Researcher: The target is non-specific lipid transfer protein GPI-anchored 8 from Arabidopsis thaliana, and the binder is a 90-residue minibinder.

Target sequence: QFFGDVQQAMRCVAKLMPCQPYIHLSIPPPPLCCNPMKQIAEKDVSCLCTAFKHPDLLRFLALTKENAIKILDSCGINHDPSVCNKTNPSSPAALPEAATS

Starting design: GVMEEEDFEGGFAVVALDENLNVVSAILYDEKDNRFLALFLYKDENGEYRYRYYASKEEDEEGYRSEEFEENKKELKRIIEEIKERVKSQ

Modelled complex:
């Protein structure tokens, strides 16, 4: 349901608030920031992508796609640079697609 | 540091505490009205850490004189203290 998406996105963004002081810094963020960022990037990236559809949620936190990528890099988290630009954001890639001839 | 969530009827709160149990950030979200009140740590012009409240867009224009805004601040502070006590007793 549409309103459930905003609520889920807000909860996701709320967990990333500890990253805000580090958005403009070049130092590694603490685990209070990096741990939820890693969890989201690995298992729940769709909630972040939903949040990017609602700029009012992101504006008050100063969180943008660029800032989020910067935090991911600063935390040493592997990520797909095209996340949220695809029809289906990266799901867990635990099952490699079998190569076919 | 530790991040705690509190679910209640009609909303939720997310509170982040540092290793000394100081608030790093906190949000109180009201699902019914799709409104929030956030408290977060920022660094002022003198390099001193301070706290700032931020509310949803509608609250920004009328919120800091409204009784509802003040009640929401009291509620968020109450939830923060409950969470701190819960973490201490763990």
């Amino acid at each position: 349901q549409f309103f459930g998406d905003v609520q889920q996105a807000m909860r996701c963004v709320a967990k990333l608030m500890p990253c805000q002081p580090y958005i403009h810094l070049s130092i590694p963020p603490p685990p209070l920031c990096c741990n939820p960022m890693k969890q989201i990037a690995e298992k729940d990236v769709s909630c972040l992508c939903t949040a990017f559809k609602h700029p009012d949620l992101l504006r008050f936190l100063a969180l943008t796609k660029e800032n989020a990528i910067k935090i991911l890099d600063s935390c040493g988290i592997n990520h797909d640079p095209s996340v949220c630009n695809k029809t289906n954001p990266s799901s867990p890639a635990a099952l490699p697609e079998a190569a076919t001839s | 540091g530790v991040m705690e969530e509190e679910d209640f009827e009609g909303g939720f709160a997310v509170v982040a505490l540092d290793e000394n149990l100081n608030v790093v950030s906190a949000i109180l979200y009201d699902e019914k009205d799709n409104r929030f009140l956030a408290l977060f740590l920022y660094k002022d012009e003198n390099g001193e850490y301070r706290y700032r409240y931020y509310a949803s867009k509608e609250e920004d224009e009328e919120g800091y004189r409204s009784e509802e805004f003040e009640e929401n601040k009291k509620e968020l502070k109450r939830i923060i203290e409950e969470i701190k006590e819960r973490v201490k007793s763990q």

How does this design sit on the target?

Modeller: All the structures and binding outcomes here come from computation, not from measurement. The binder lays a β-sheet across the target's helices. In the middle, binder F12, I27, Y29, A38 and F40 cover a hydrophobic patch around target M10, A14 and M17, while binder F36 and Y54 meet target F60. Along the first strand, binder E5 forms salt bridges with target R11 and K15, and binder D7 also pairs with that arginine.

Researcher: Each trial is compared with the parent, the best design so far. What does N34L do to the starting design?

Modeller: It is predicted to be harmless, with no real gain. The loop asparagine only grazes target V6, and leucine finds no lasting contact, so the added hydrophobic surface seems to go unused.

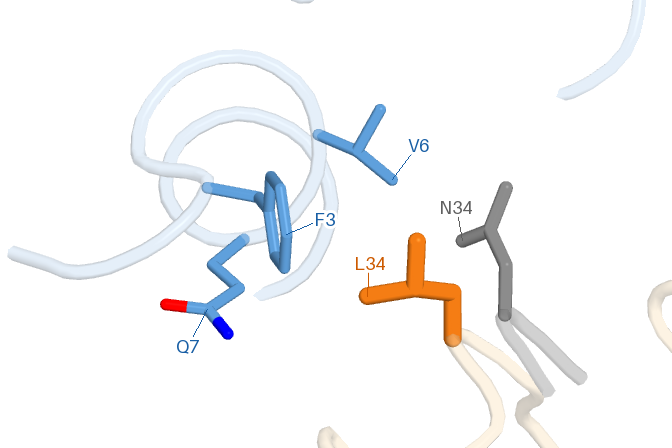
N34L with target F3, V6 and Q7, showing the old side chain in gray, the new one in orange and target residues in blue. Throughout, dashed lines are the polar contacts of just the one model drawn; the description keeps to bonds found in a majority of the models.

Researcher: What about V14E, in the second strand?

Modeller: Predicted binding stays about the same. Valine rests against target A14, and glutamate keeps that contact while reaching target K15. However, binder E5 loses its salt bridge to that lysine, so the gains and losses may cancel.

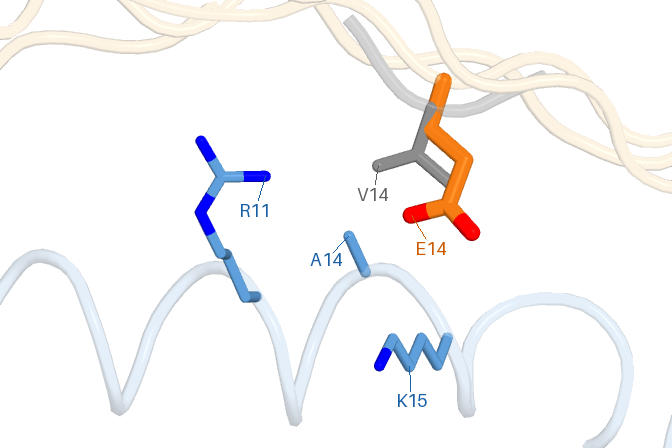
V14E beside target R11, A14 and K15.

Researcher: And D7Q/A38I together?

Modeller: The pair is predicted to be neutral. At binder position 7, the salt bridge to target R11 becomes a hydrogen bond, as suits an uncharged amide. In the fourth strand, isoleucine keeps alanine's contact with target M17 and extends to target F60. Extra packing might offset weaker charge pairing, but neither substitution appears alone.

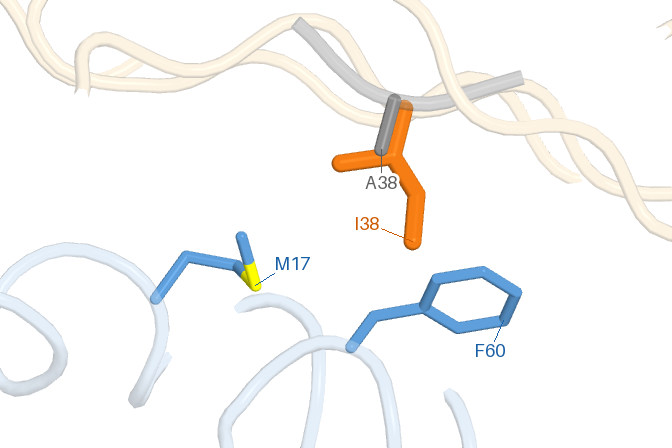
A38I with target M17 and F60.

Researcher: How does M3I/K57L fare?

Modeller: It is predicted to diminish binding sharply. In the parent, binder M3 lies against target K15 and P18, while binder K57 sits in a loop with no stable target contact. The variant cannot be placed reliably on the target. A branched isoleucine may fail to reach where flexible methionine does, but the loop substitution could also be responsible.

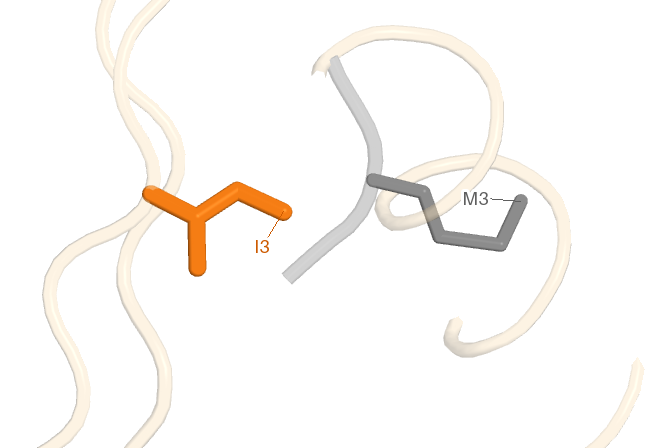
M3I, with the old binder laid onto the new pose and no target residue near enough to draw.

Researcher: What happens with F36L?

Modeller: This is predicted to be very harmful. From its loop, binder F36 touches target M10 and F60, and with leucine there is no dependable binding arrangement to inspect. This parent may rely on how the ring fills that space, though that need not hold in other sequence settings.

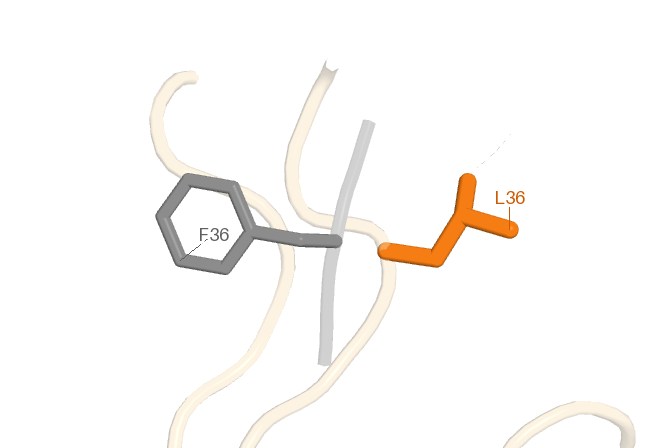
F36L, with the old binder superposed on the new pose and no target residue within drawing range.

Researcher: And F12W, in the second strand?

Modeller: It probably diminishes predicted binding, though there is some doubt. Phenylalanine sits against target M10 and R11. Tryptophan keeps both and adds target Q7, but the binder shifts, bringing its I27 and F36 to target L61 and taking its V14 off target A14. The larger ring may fit only by displacing the sheet.

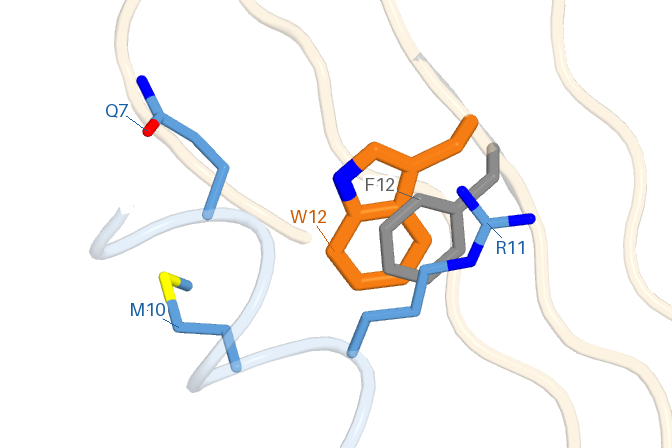
F12W among target Q7, M10 and R11.

Researcher: The parent is still the starting design. What does R35N do?

Modeller: It is predicted to boost binding, and it is carried forward. Neither arginine nor asparagine holds a contact with the target from this loop position. Elsewhere, binder F40 gains target F60, but that also happens with the neutral V14E, so the contacts do not explain the improvement.

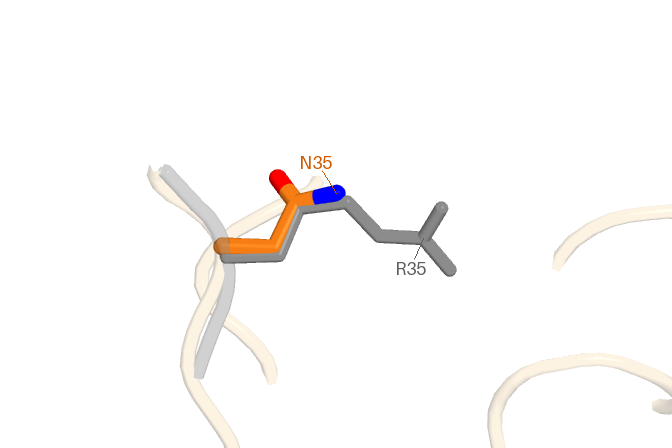
R35N, with no target residue close enough to be shown.

Researcher: On that parent, what about I27L?

Modeller: The substitution is predicted to be helpful, and it joins R35N in the parent. Both side chains reach from the third strand to target M10, A14 and M17. Binder V14 now meets target K15, and binder E31 hydrogen-bonds to target Q7. Leucine branches farther from the backbone than isoleucine, which may let the sheet settle more comfortably on the same patch.

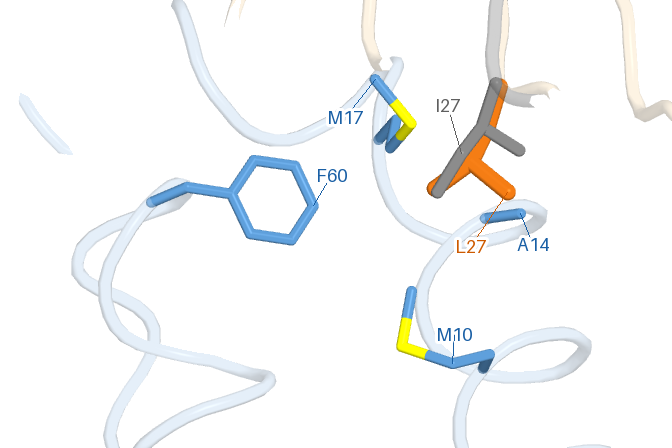
I27L with target M10, A14, M17 and F60.

Researcher: What comes of L27M/F36P?

Modeller: Together they are predicted to boost binding, so the parent now carries M27, N35 and P36. Methionine keeps leucine's contacts with target M10, A14 and M17, whereas proline gives up phenylalanine's hold on target M10 and F60. Binder V14 moves from target A14 and K15 to target M17, binder A16 gains target P18, and binder Y29 gains target V6.

An aromatic ring at binder position 36 is therefore dispensable in this setting. Proline may constrain the loop in a way leucine cannot, and methionine may adapt to the central patch, but neither can take the credit alone.

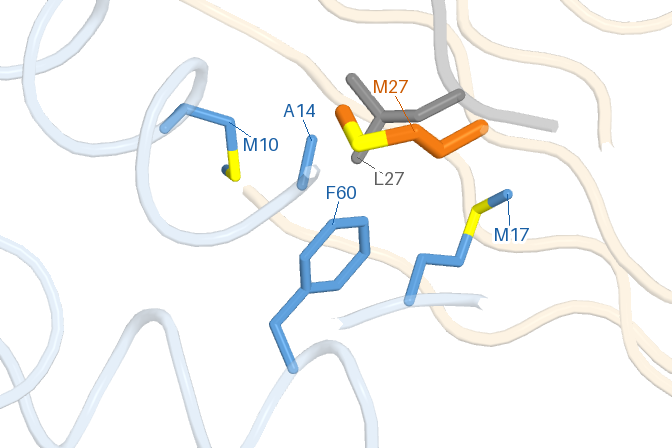
L27M facing target M10, A14, M17 and F60.

Researcher: How does F40L, in the fourth strand, compare?

Modeller: It is predicted to be harmful. In this parent, binder F40 spans target M17, Q20, F60 and L61, linking separate helices. Leucine retains the hydrophobic partners but loses target Q20, which suggests that it is too small to cover the whole site.

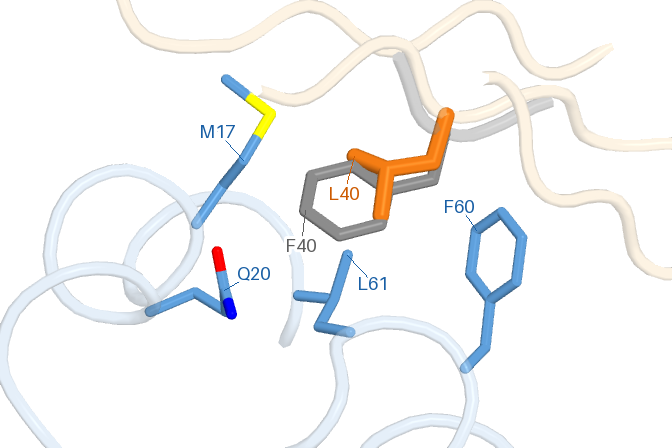
F40L with target M17, Q20, F60 and L61.

Researcher: And F40Y at the same position?

Modeller: Tyrosine is also predicted to diminish binding. It likewise keeps target M17, F60 and L61 and loses target Q20, while binder R52 loses its hydrogen bond to the backbone of target F60. Size alone cannot explain both results. The site seems to suit phenylalanine's shape, without an added hydroxyl that needs room and a polar partner.

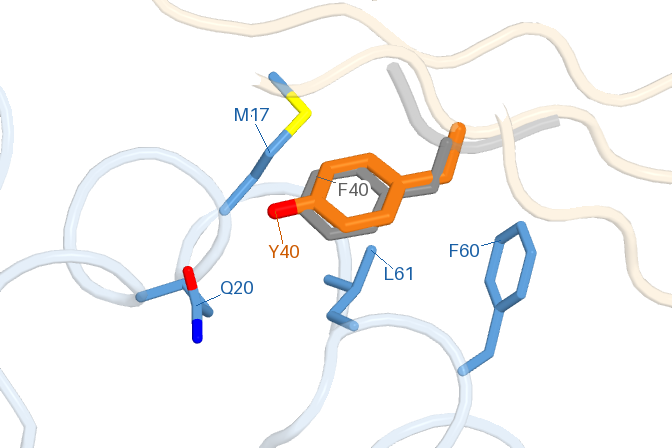
F40Y against target M17, Q20, F60 and L61.

Researcher: What does the binder substitution L17M do?

Modeller: It is predicted to be harmless, and the parent stays. Either side chain only brushes target L32 from the second strand. Binder M27 trades target M17 for target F60, and the salt bridge from binder E5 to target K15 goes, so those details appear able to vary at little cost.

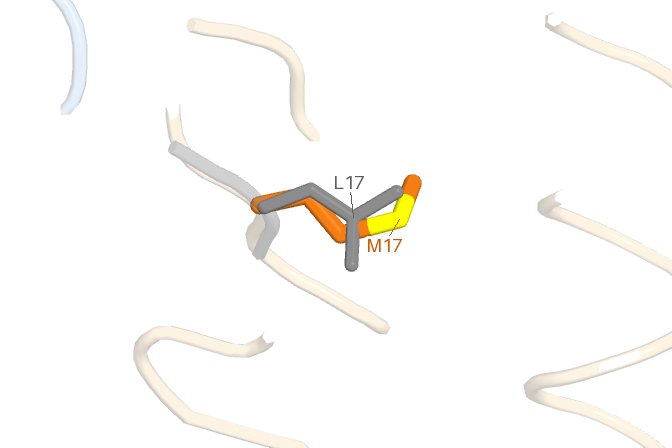
Binder L17M, with no target residue near enough to appear.

Researcher: What about Y54V, in the fifth strand?

Modeller: The prediction is that it diminishes binding. Tyrosine lies across target V6, M10, L57 and F60. Of these, valine keeps only F60, though it picks up target F2. Binder F40 also loses target Q20. A short, branched side chain probably cannot replace the ring's broad coverage.

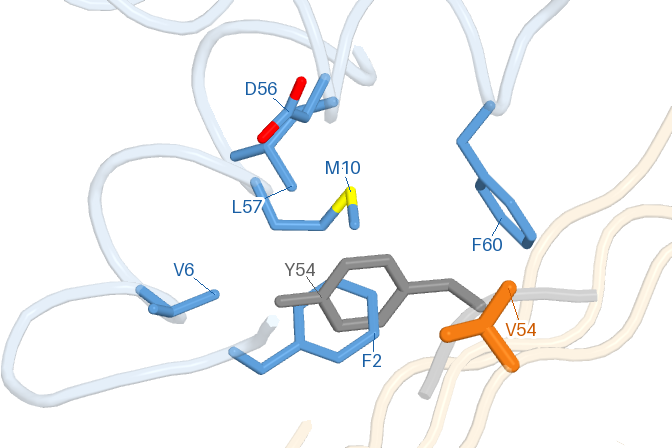
Y54V with target F2, V6, M10, D56, L57 and F60.

Researcher: How does F12A/F40Y turn out?

Modeller: This combination is predicted to be severely harmful. Binder F12 contacts target Q7, M10 and R11 in the parent, and alanine holds none of them. The salt bridge from binder D7 to target R11 also disappears. Binder Y40 again misses target Q20, although it hydrogen-bonds to the backbone of target L61. Since F40Y alone costs less, removing the ring at position 12 likely accounts for the extra damage, at least alongside tyrosine.

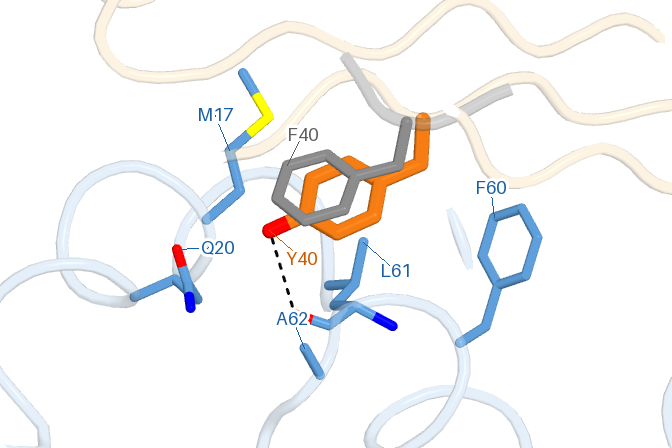
F40Y with target M17, Q20, F60, L61 and A62.

Researcher: And Y53F?

Modeller: Binding is predicted to be essentially unchanged, so it is not carried forward. With or without the hydroxyl, this fifth-strand ring makes only glancing contact with target F60. The hydroxyl seems to contribute little to the interface.

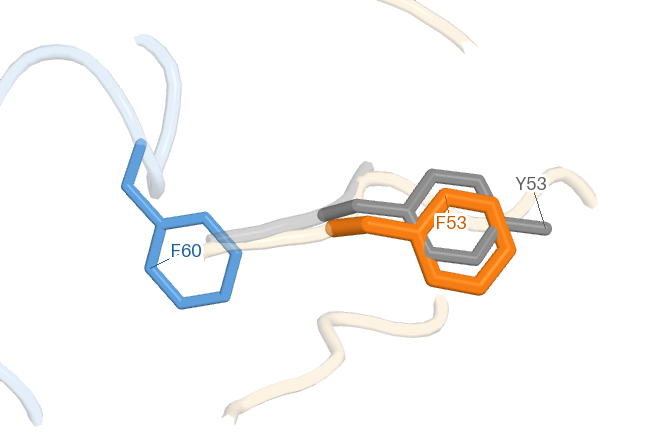
Y53F near target F60.

Researcher: Which design is best overall?

Modeller: The one carrying I27M/R35N/F36P relative to the start. It is predicted to bind far better than the starting design, and its interface is modelled with confidence.

Final design: GVMEEEDFEGGFAVVALDENLNVVSAMLYDEKDNNPLALFLYKDENGEYRYRYYASKEEDEEGYRSEEFEENKKELKRIIEEIKERVKSQ

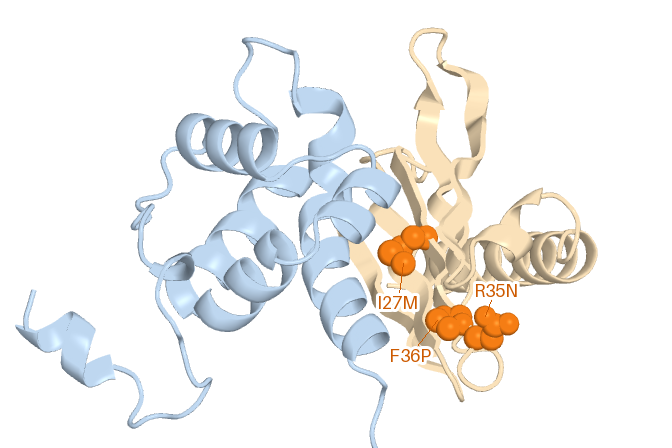
The whole final complex, with the target in pale blue, the binder in pale orange and the I27M/R35N/F36P side chains as orange spheres.

Researcher: So what does this target want from a binder?

Modeller: The predictions favor a hydrophobic sheet face over target M10, A14, M17 and F60, carried by binder F12, F40 and Y54 around position 27. At that central position they prefer leucine to isoleucine, and methionine paired with P36 does better still. They also favor asparagine over arginine at binder position 35, for reasons the contacts leave open.

Around this core, the best design pairs binder E5 and D7 with the target's basic R11 and K15 patch, while binder Y29 and R52 hydrogen-bond to the target backbone. Some salt bridges can be lost without a predicted penalty, and the substitutions at peripheral binder positions 17, 34 and 53 offer no gain.

The predictions argue against shrinking the rings at binder positions 12, 40 and 54, adding a hydroxyl at 40, and probably enlarging 12 to tryptophan. They also strongly disfavor F36L and M3I/K57L in the starting design. Hydrophobicity alone does not appear to be enough, as each side chain needs a shape that suits its part of the target.